Designing a nanobody against the Floricoccus ribonuclease P protein

The starting design is a nanobody with this sequence: QVQLVESGGGSVQAGGSLRLSCAASGYTDSIDAMAWFRQAPGKGDERVAVINTLIDFPNYADSVKGRFTISQDNAKNTVYLQMNSLKPEDTALYYCASARVSMEGLRYDNWGQGTQVTVSS

Its target is the protein component of ribonuclease P from Floricoccus: MKKSYRIKSSQDFQRILGKKDTFANRKFVIYKDEASEKHYRVGISVGKKIGNAVTRNRVKRLVRHSLMEFSPNIENFDFLVIVRVGVEDLDFTEIKKNLKHALKHAEIYRDGDLS

Numbering runs sequentially along each chain, not by an antibody scheme. In the binder's CDR2 loop, L54, I55 and F57 cover a largely hydrophobic target patch around F13, L17 and I82. In CDR3, V101 rests on the target's strands, and in CDR1, D32 pairs with target R84. All structures and binding effects here are computed, and none has been tested by experiment. Each design is made from, and compared with, the best so far, called the reference.

If we swap in N59V and V101I, does the binder hold on any differently? Its N59 hydrogen-bonds to target Q14, and its V101 touches target T22, A24, V29 and Y31. Yes, it is predicted to hold better, and this becomes the reference. V59 meets target L17, while I101 adds target F23 and a backbone hydrogen bond to R84. Binder S102 and M103 now pair with the backbone of target A24, replacing some earlier bonds. Fuller hydrophobic packing probably helps, though neither change can be credited alone.

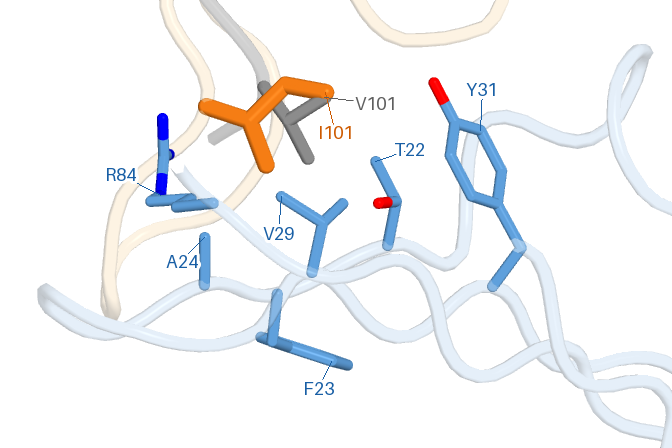
V101I, with the old side chain gray, the new one orange, and target T22, F23, A24, V29, Y31 and R84 blue. Only one of the repeated predictions is pictured each time, with dashes for its possible hydrogen bonds; the text follows the consensus of the predictions, so the two can differ.

Are L54E and S102Y likely to gain or lose affinity? L54 lies against target I82, and S102 bonds to the backbone of target A24. A large loss is predicted, with no reliable bound pose. A charge beside isoleucine or a bulky ring at the backbone pairing could be responsible.

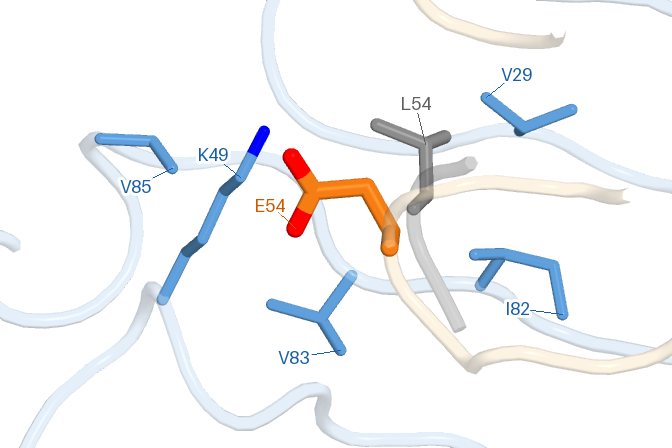
L54E near target V29, K49, I82, V83 and V85.

What would you expect from I55L, M103N and G105L? I55 touches target S45 and I82, M103 lies against target A24, N25, H101 and H105, and G105 grazes target T22 and F23. Expect much weaker binding. The binder's placement becomes uncertain, perhaps because asparagine lacks methionine's nonpolar reach or the loop needs glycine's flexibility.

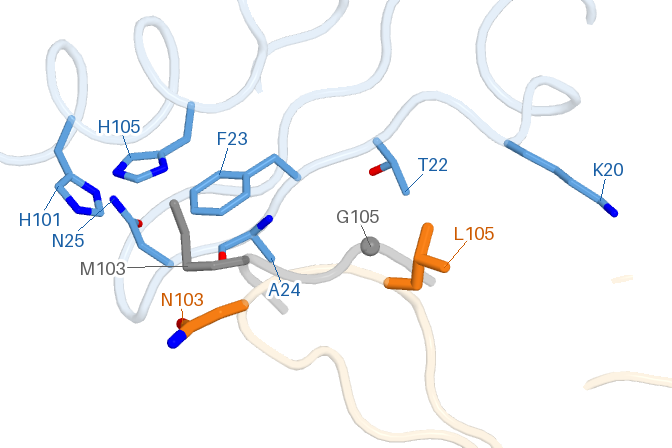
M103N and G105L among target T22, F23, A24, N25, H101 and H105.

After L54D and P58N, does the nanobody bind more or less avidly? L54 contacts target I82, while P58 brushes target Q14. Far less avidly, the prediction suggests, and no convincing complex emerges. Aspartate is a poor partner for isoleucine, and losing proline may loosen CDR2.

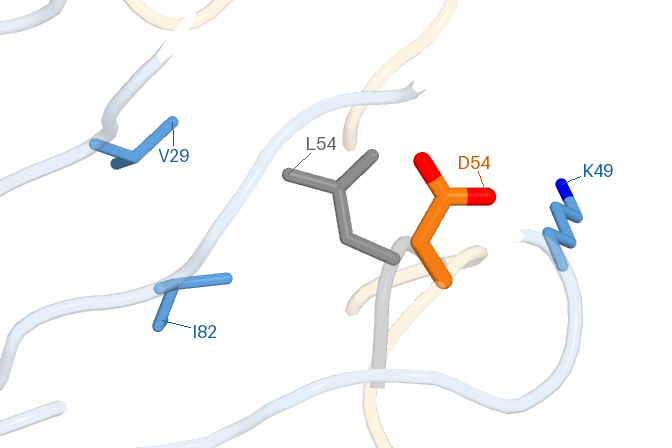
L54D laid onto the reference pose, near target V29, K49 and I82.

Is binding preserved with D29S, M34V and T53L? None of these binder residues makes steady contact with the target. Predicted binding is preserved and improved, so all three carry forward. The new residues make no steady contact either, although neighboring L54 gains target V29. The contacts do not really explain the gain, which may come from loop shape.

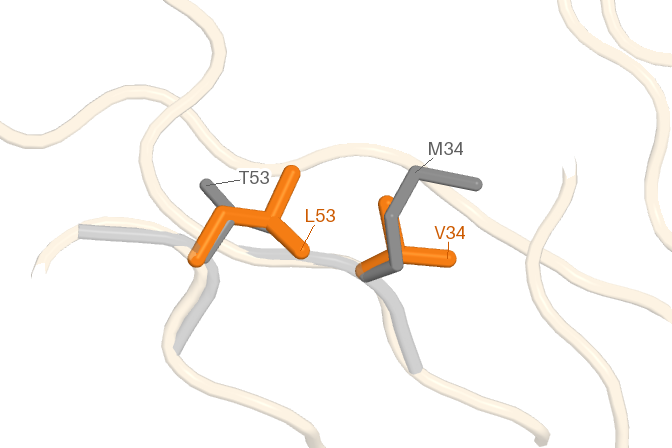
T53L and M34V, with no target residue close enough to draw.

Do L54I and F57P alter the binder's hold? L54 now touches target V29 and I82, and F57 covers F13, Q14 and L17 on a target helix. Yes, the modeled hold is far weaker, with no settled pose. Proline removes the aromatic ring and constrains the backbone, a plausible cause, though isoleucine's branching may also matter.

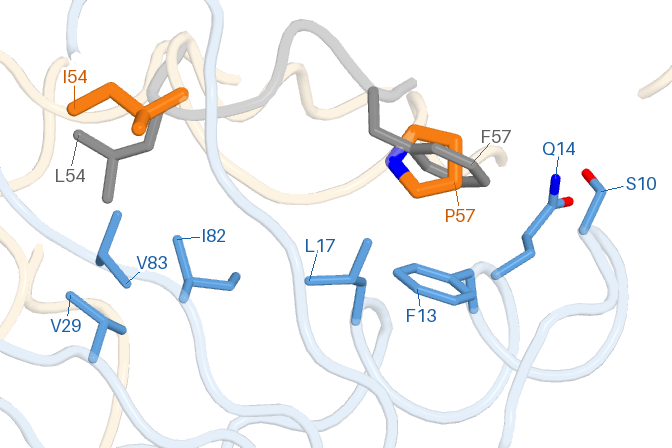
L54I and F57P laid onto the reference pose, near target F13, Q14, L17, V29 and I82.

Is affinity likely to rise or fall with S30V and D32N? S30 has no lasting target contact, while D32 forms a salt bridge with target R84. It is predicted to fall sharply, leaving the binding geometry unclear. Asparagine keeps aspartate's size without its charge, so losing the salt bridge is a reasonable suspect.

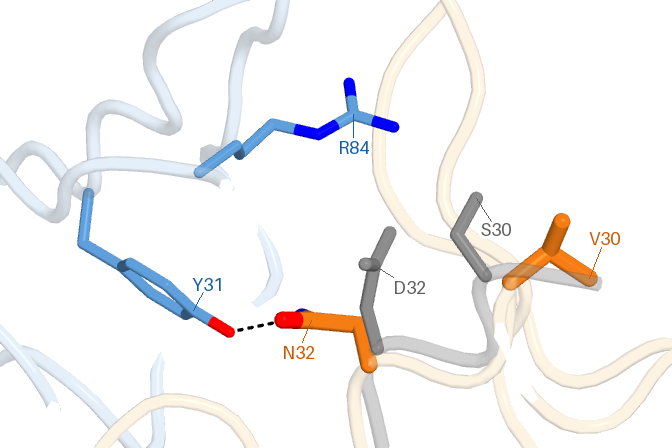
D32N and S30V near target Y31 and R84.

What should we expect from S102N and L106P? S102 pairs with the backbone of target A24, and L106 leans on target T22. Expect far weaker binding. Both contacts survive, but I101 loses its packing against target T22 and F23, and V59 loses target Q14. The changes may distort CDR3 enough to disturb the fit elsewhere.

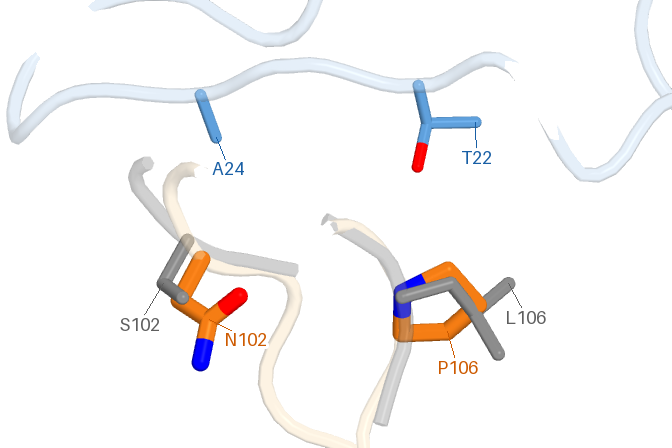
S102N and L106P beside target T22 and A24.

With I55N and M103S, is binding more or less avid? I55 sits against target S45 and I82, while M103 spans target A24, N25, H101 and H105. Much less avid, by prediction, and without a dependable pose. Both changes trade nonpolar side chains for polar ones, probably weakening the packing of both loops.

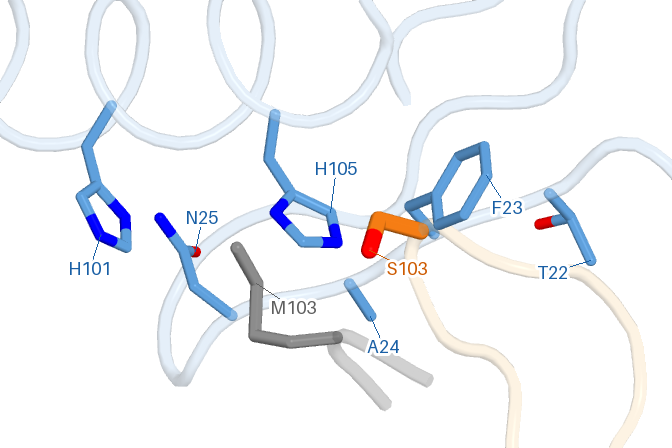
M103S laid onto the reference pose, near target A24, N25, H101 and H105.

Does binding survive F57Y and V59Y? Both original residues touch target Q14 and L17, and F57 also meets target F13. No, predicted binding is greatly reduced, and the binder cannot be placed with confidence. Two tyrosines may crowd this face of the helix.

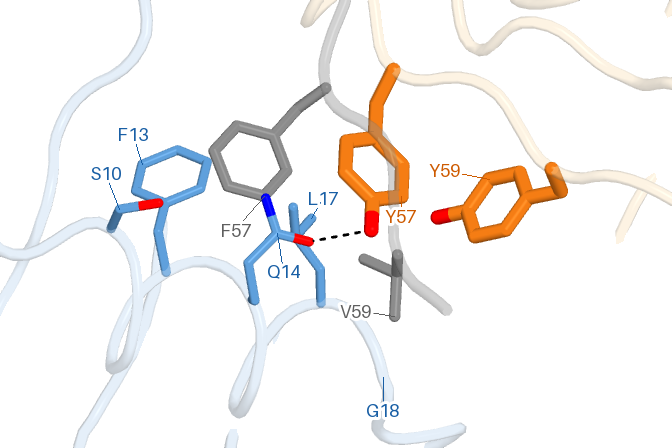
F57Y and V59Y beside target S10, F13, Q14, L17 and G18.

If we introduce D32F, I55F and I101M, does the grip change? D32 pairs with target R84, I55 touches target S45 and I82, and I101 nestles among target T22, F23, A24, V29 and Y31. Yes, the computed grip weakens greatly, and no clear pose remains. Removing the charge and enlarging or reshaping packed side chains could both contribute.

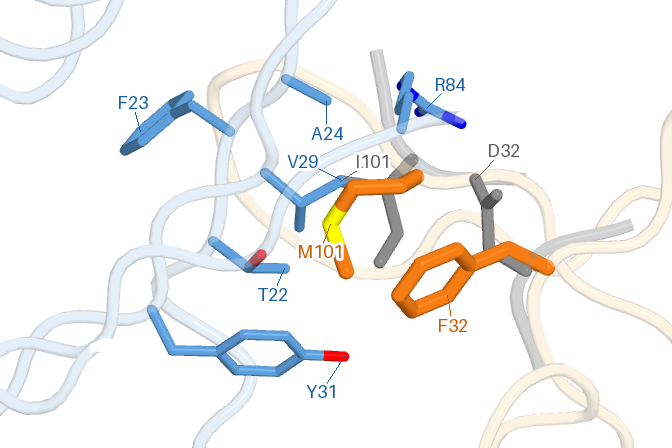
I101M and D32F laid onto the reference pose, near target F23, V29, Y31 and R84.

Would L54T, F57Y and I101Y gain or lose affinity? L54 contacts target V29 and I82, F57 the target helix, and I101 the strand surface around target F23 and Y31. They are predicted to lose a great deal, with the complex left unresolved. Tyrosine may be too large at 101, and threonine offers less nonpolar surface at 54.

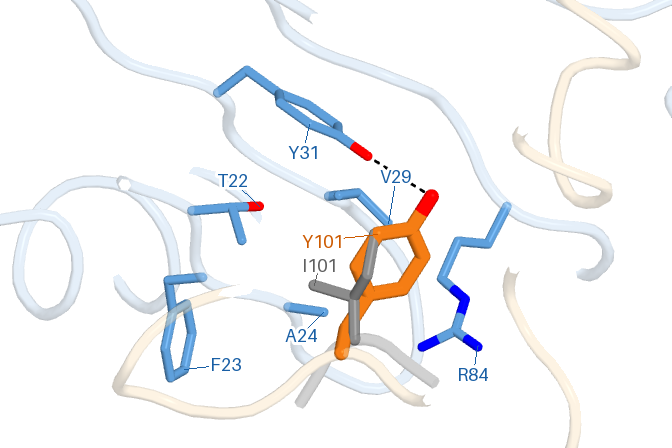
I101Y among target T22, F23, A24, V29, Y31 and R84.

What would you expect of L54R and I101V? L54 rests on target V29 and I82, and I101 reaches across the strands from target T22 to Y31. Expect much weaker binding, with no trustworthy pose. Valine allows a bound pose in the starting design, which casts more suspicion on arginine, a charge entering a nonpolar site near target K49 and R84.

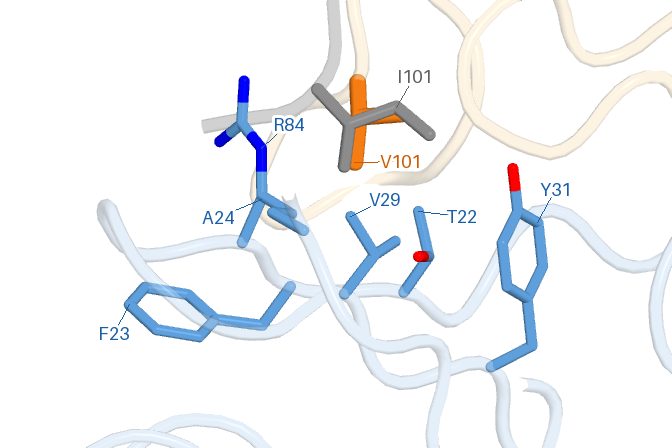
I101V among target T22, F23, A24, V29, Y31 and R84.

After N52F and I55E, does the binder attach more or less avidly? N52 hydrogen-bonds to target Y31, and I55 presses on target S45 and I82. Far less avidly in the model, which finds no definite arrangement. Burying glutamate is probably costly, and phenylalanine may not fit at 52.

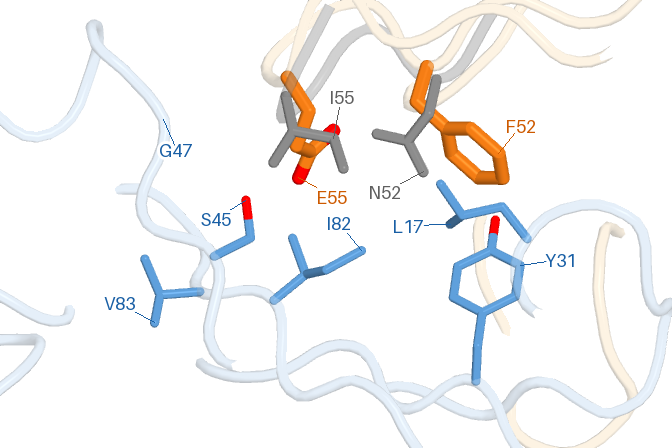
I55E and N52F laid onto the reference pose, near target L17, Y31, S45 and I82.

Is binding maintained with L54P and S102T? L54 touches target V29 and I82, and S102 bonds to target A24 through the backbone. No, it is predicted to drop steeply, and the pose is uncertain. Proline may bend CDR2, while branched threonine could disturb the CDR3 pairing.

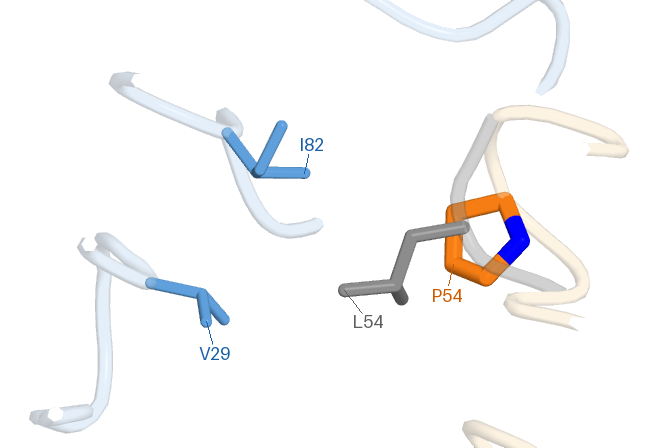
L54P beside target V29 and I82.

If we swap in A33T and N52V, is the hold any different? A33 has no steady target partner, while N52 hydrogen-bonds to target Y31. Yes, the predicted hold improves, and both changes join the reference. V52 meets target L17, T33 lightly touches target Y31, and L54 moves from target V29 and I82 to K49. A compact hydrophobic contact may be worth more here than the hydrogen bond, though the two changes are not tested apart.

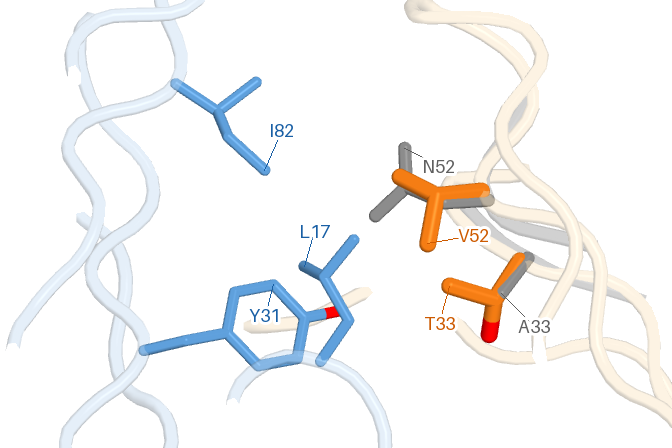
N52V and A33T near target L17, Y31 and I82.

Are L54S, P58L and S102W likely to raise or lower affinity? L54 lies along target K49, while P58 and S102 make backbone hydrogen bonds to target Q14 and A24, respectively. Predicted affinity is far lower, with no credible pose. Lost packing, a looser CDR2 and tryptophan's bulk are all possible causes.

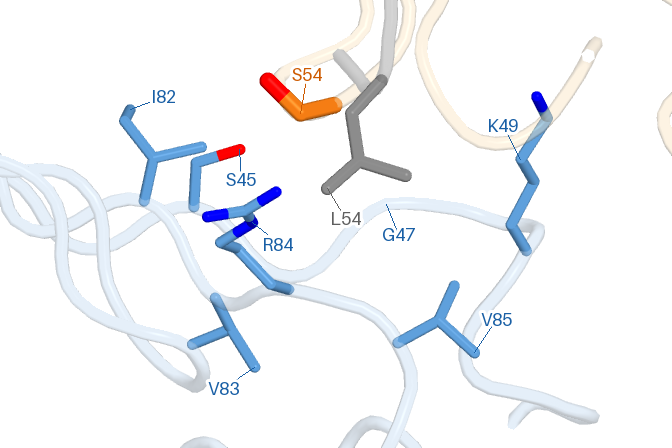
L54S near target S45, K49, I82 and R84.

What should we expect after F57Y and I101V? F57 covers target F13, Q14 and L17, and I101 contacts target T22, F23, A24, V29 and Y31. Expect weaker binding. Y57 gains a hydrogen bond to target S10 but gives up Q14, V101 no longer reaches target Y31, and L106 loses target T22. The new bond apparently does not repay the lost packing.

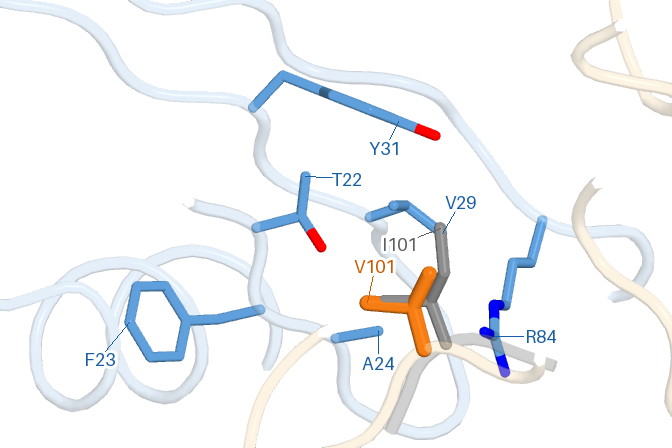
I101V beside target T22, F23, A24, V29, Y31 and R84.

Do R100P and S102N make binding more or less avid? R100 sits near the similarly charged target R84, and S102 pairs with the backbone of target A24. Much less avid, according to the prediction. P100 has no steady contact, N102 loses the pairing, M103 loses its hydrogen bond to target H105, and L106 leaves target T22. Distortion of CDR3 probably outweighs any relief from charge repulsion.

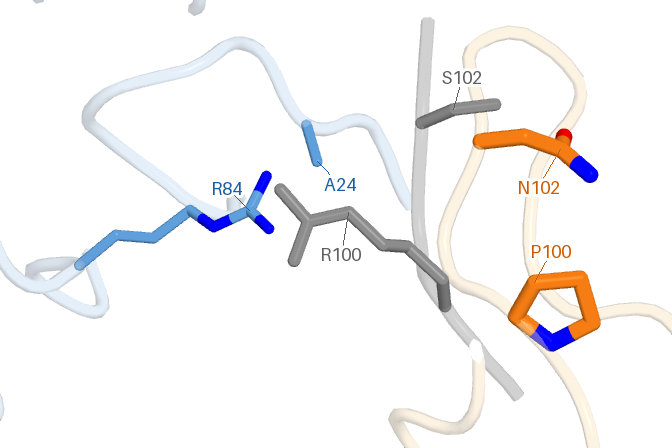
S102N and R100P near target A24 and R84.

The best design overall carries D29S, A33T, M34V, N52V, T53L, N59V and V101I. It has a confidently modeled interface and is predicted to bind far better than the start. Its sequence is: QVQLVESGGGSVQAGGSLRLSCAASGYTSSIDTVAWFRQAPGKGDERVAVIVLLIDFPVYADSVKGRFTISQDNAKNTVYLQMNSLKPEDTALYYCASARISMEGLRYDNWGQGTQVTVSS

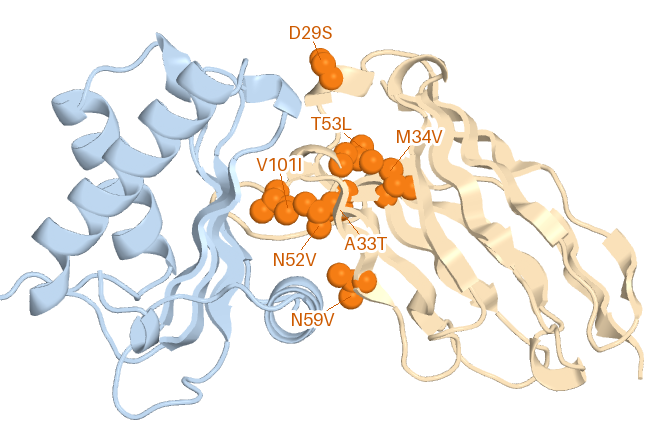
The whole final complex, with the target pale blue, the binder pale orange and the side chains that differ from the start as orange spheres.

What, then, does this target want from a binder? Because the changes come in groups, preferences at single positions are inferences. Against the target helix bearing F13, Q14 and L17, the predictions favor phenylalanine at binder position 57, flanked by compact hydrophobic residues such as valine at 52 and 59. They also favor keeping binder L54 and I55 beside target K49, S45 and I82, and a negative charge at binder position 32 for target R84.

On the target's strands, the predictions favor isoleucine at binder position 101, long enough to reach target Y31. Small S102 and long, nonpolar M103 pair the binder's backbone with target A24, and the methionine extends to target H101 and H105. The predictions disfavor designs with charged or polar residues at binder positions 54 and 55, short polar residues at 103, added aromatic bulk at closely packed sites, or new prolines in the contacting loops.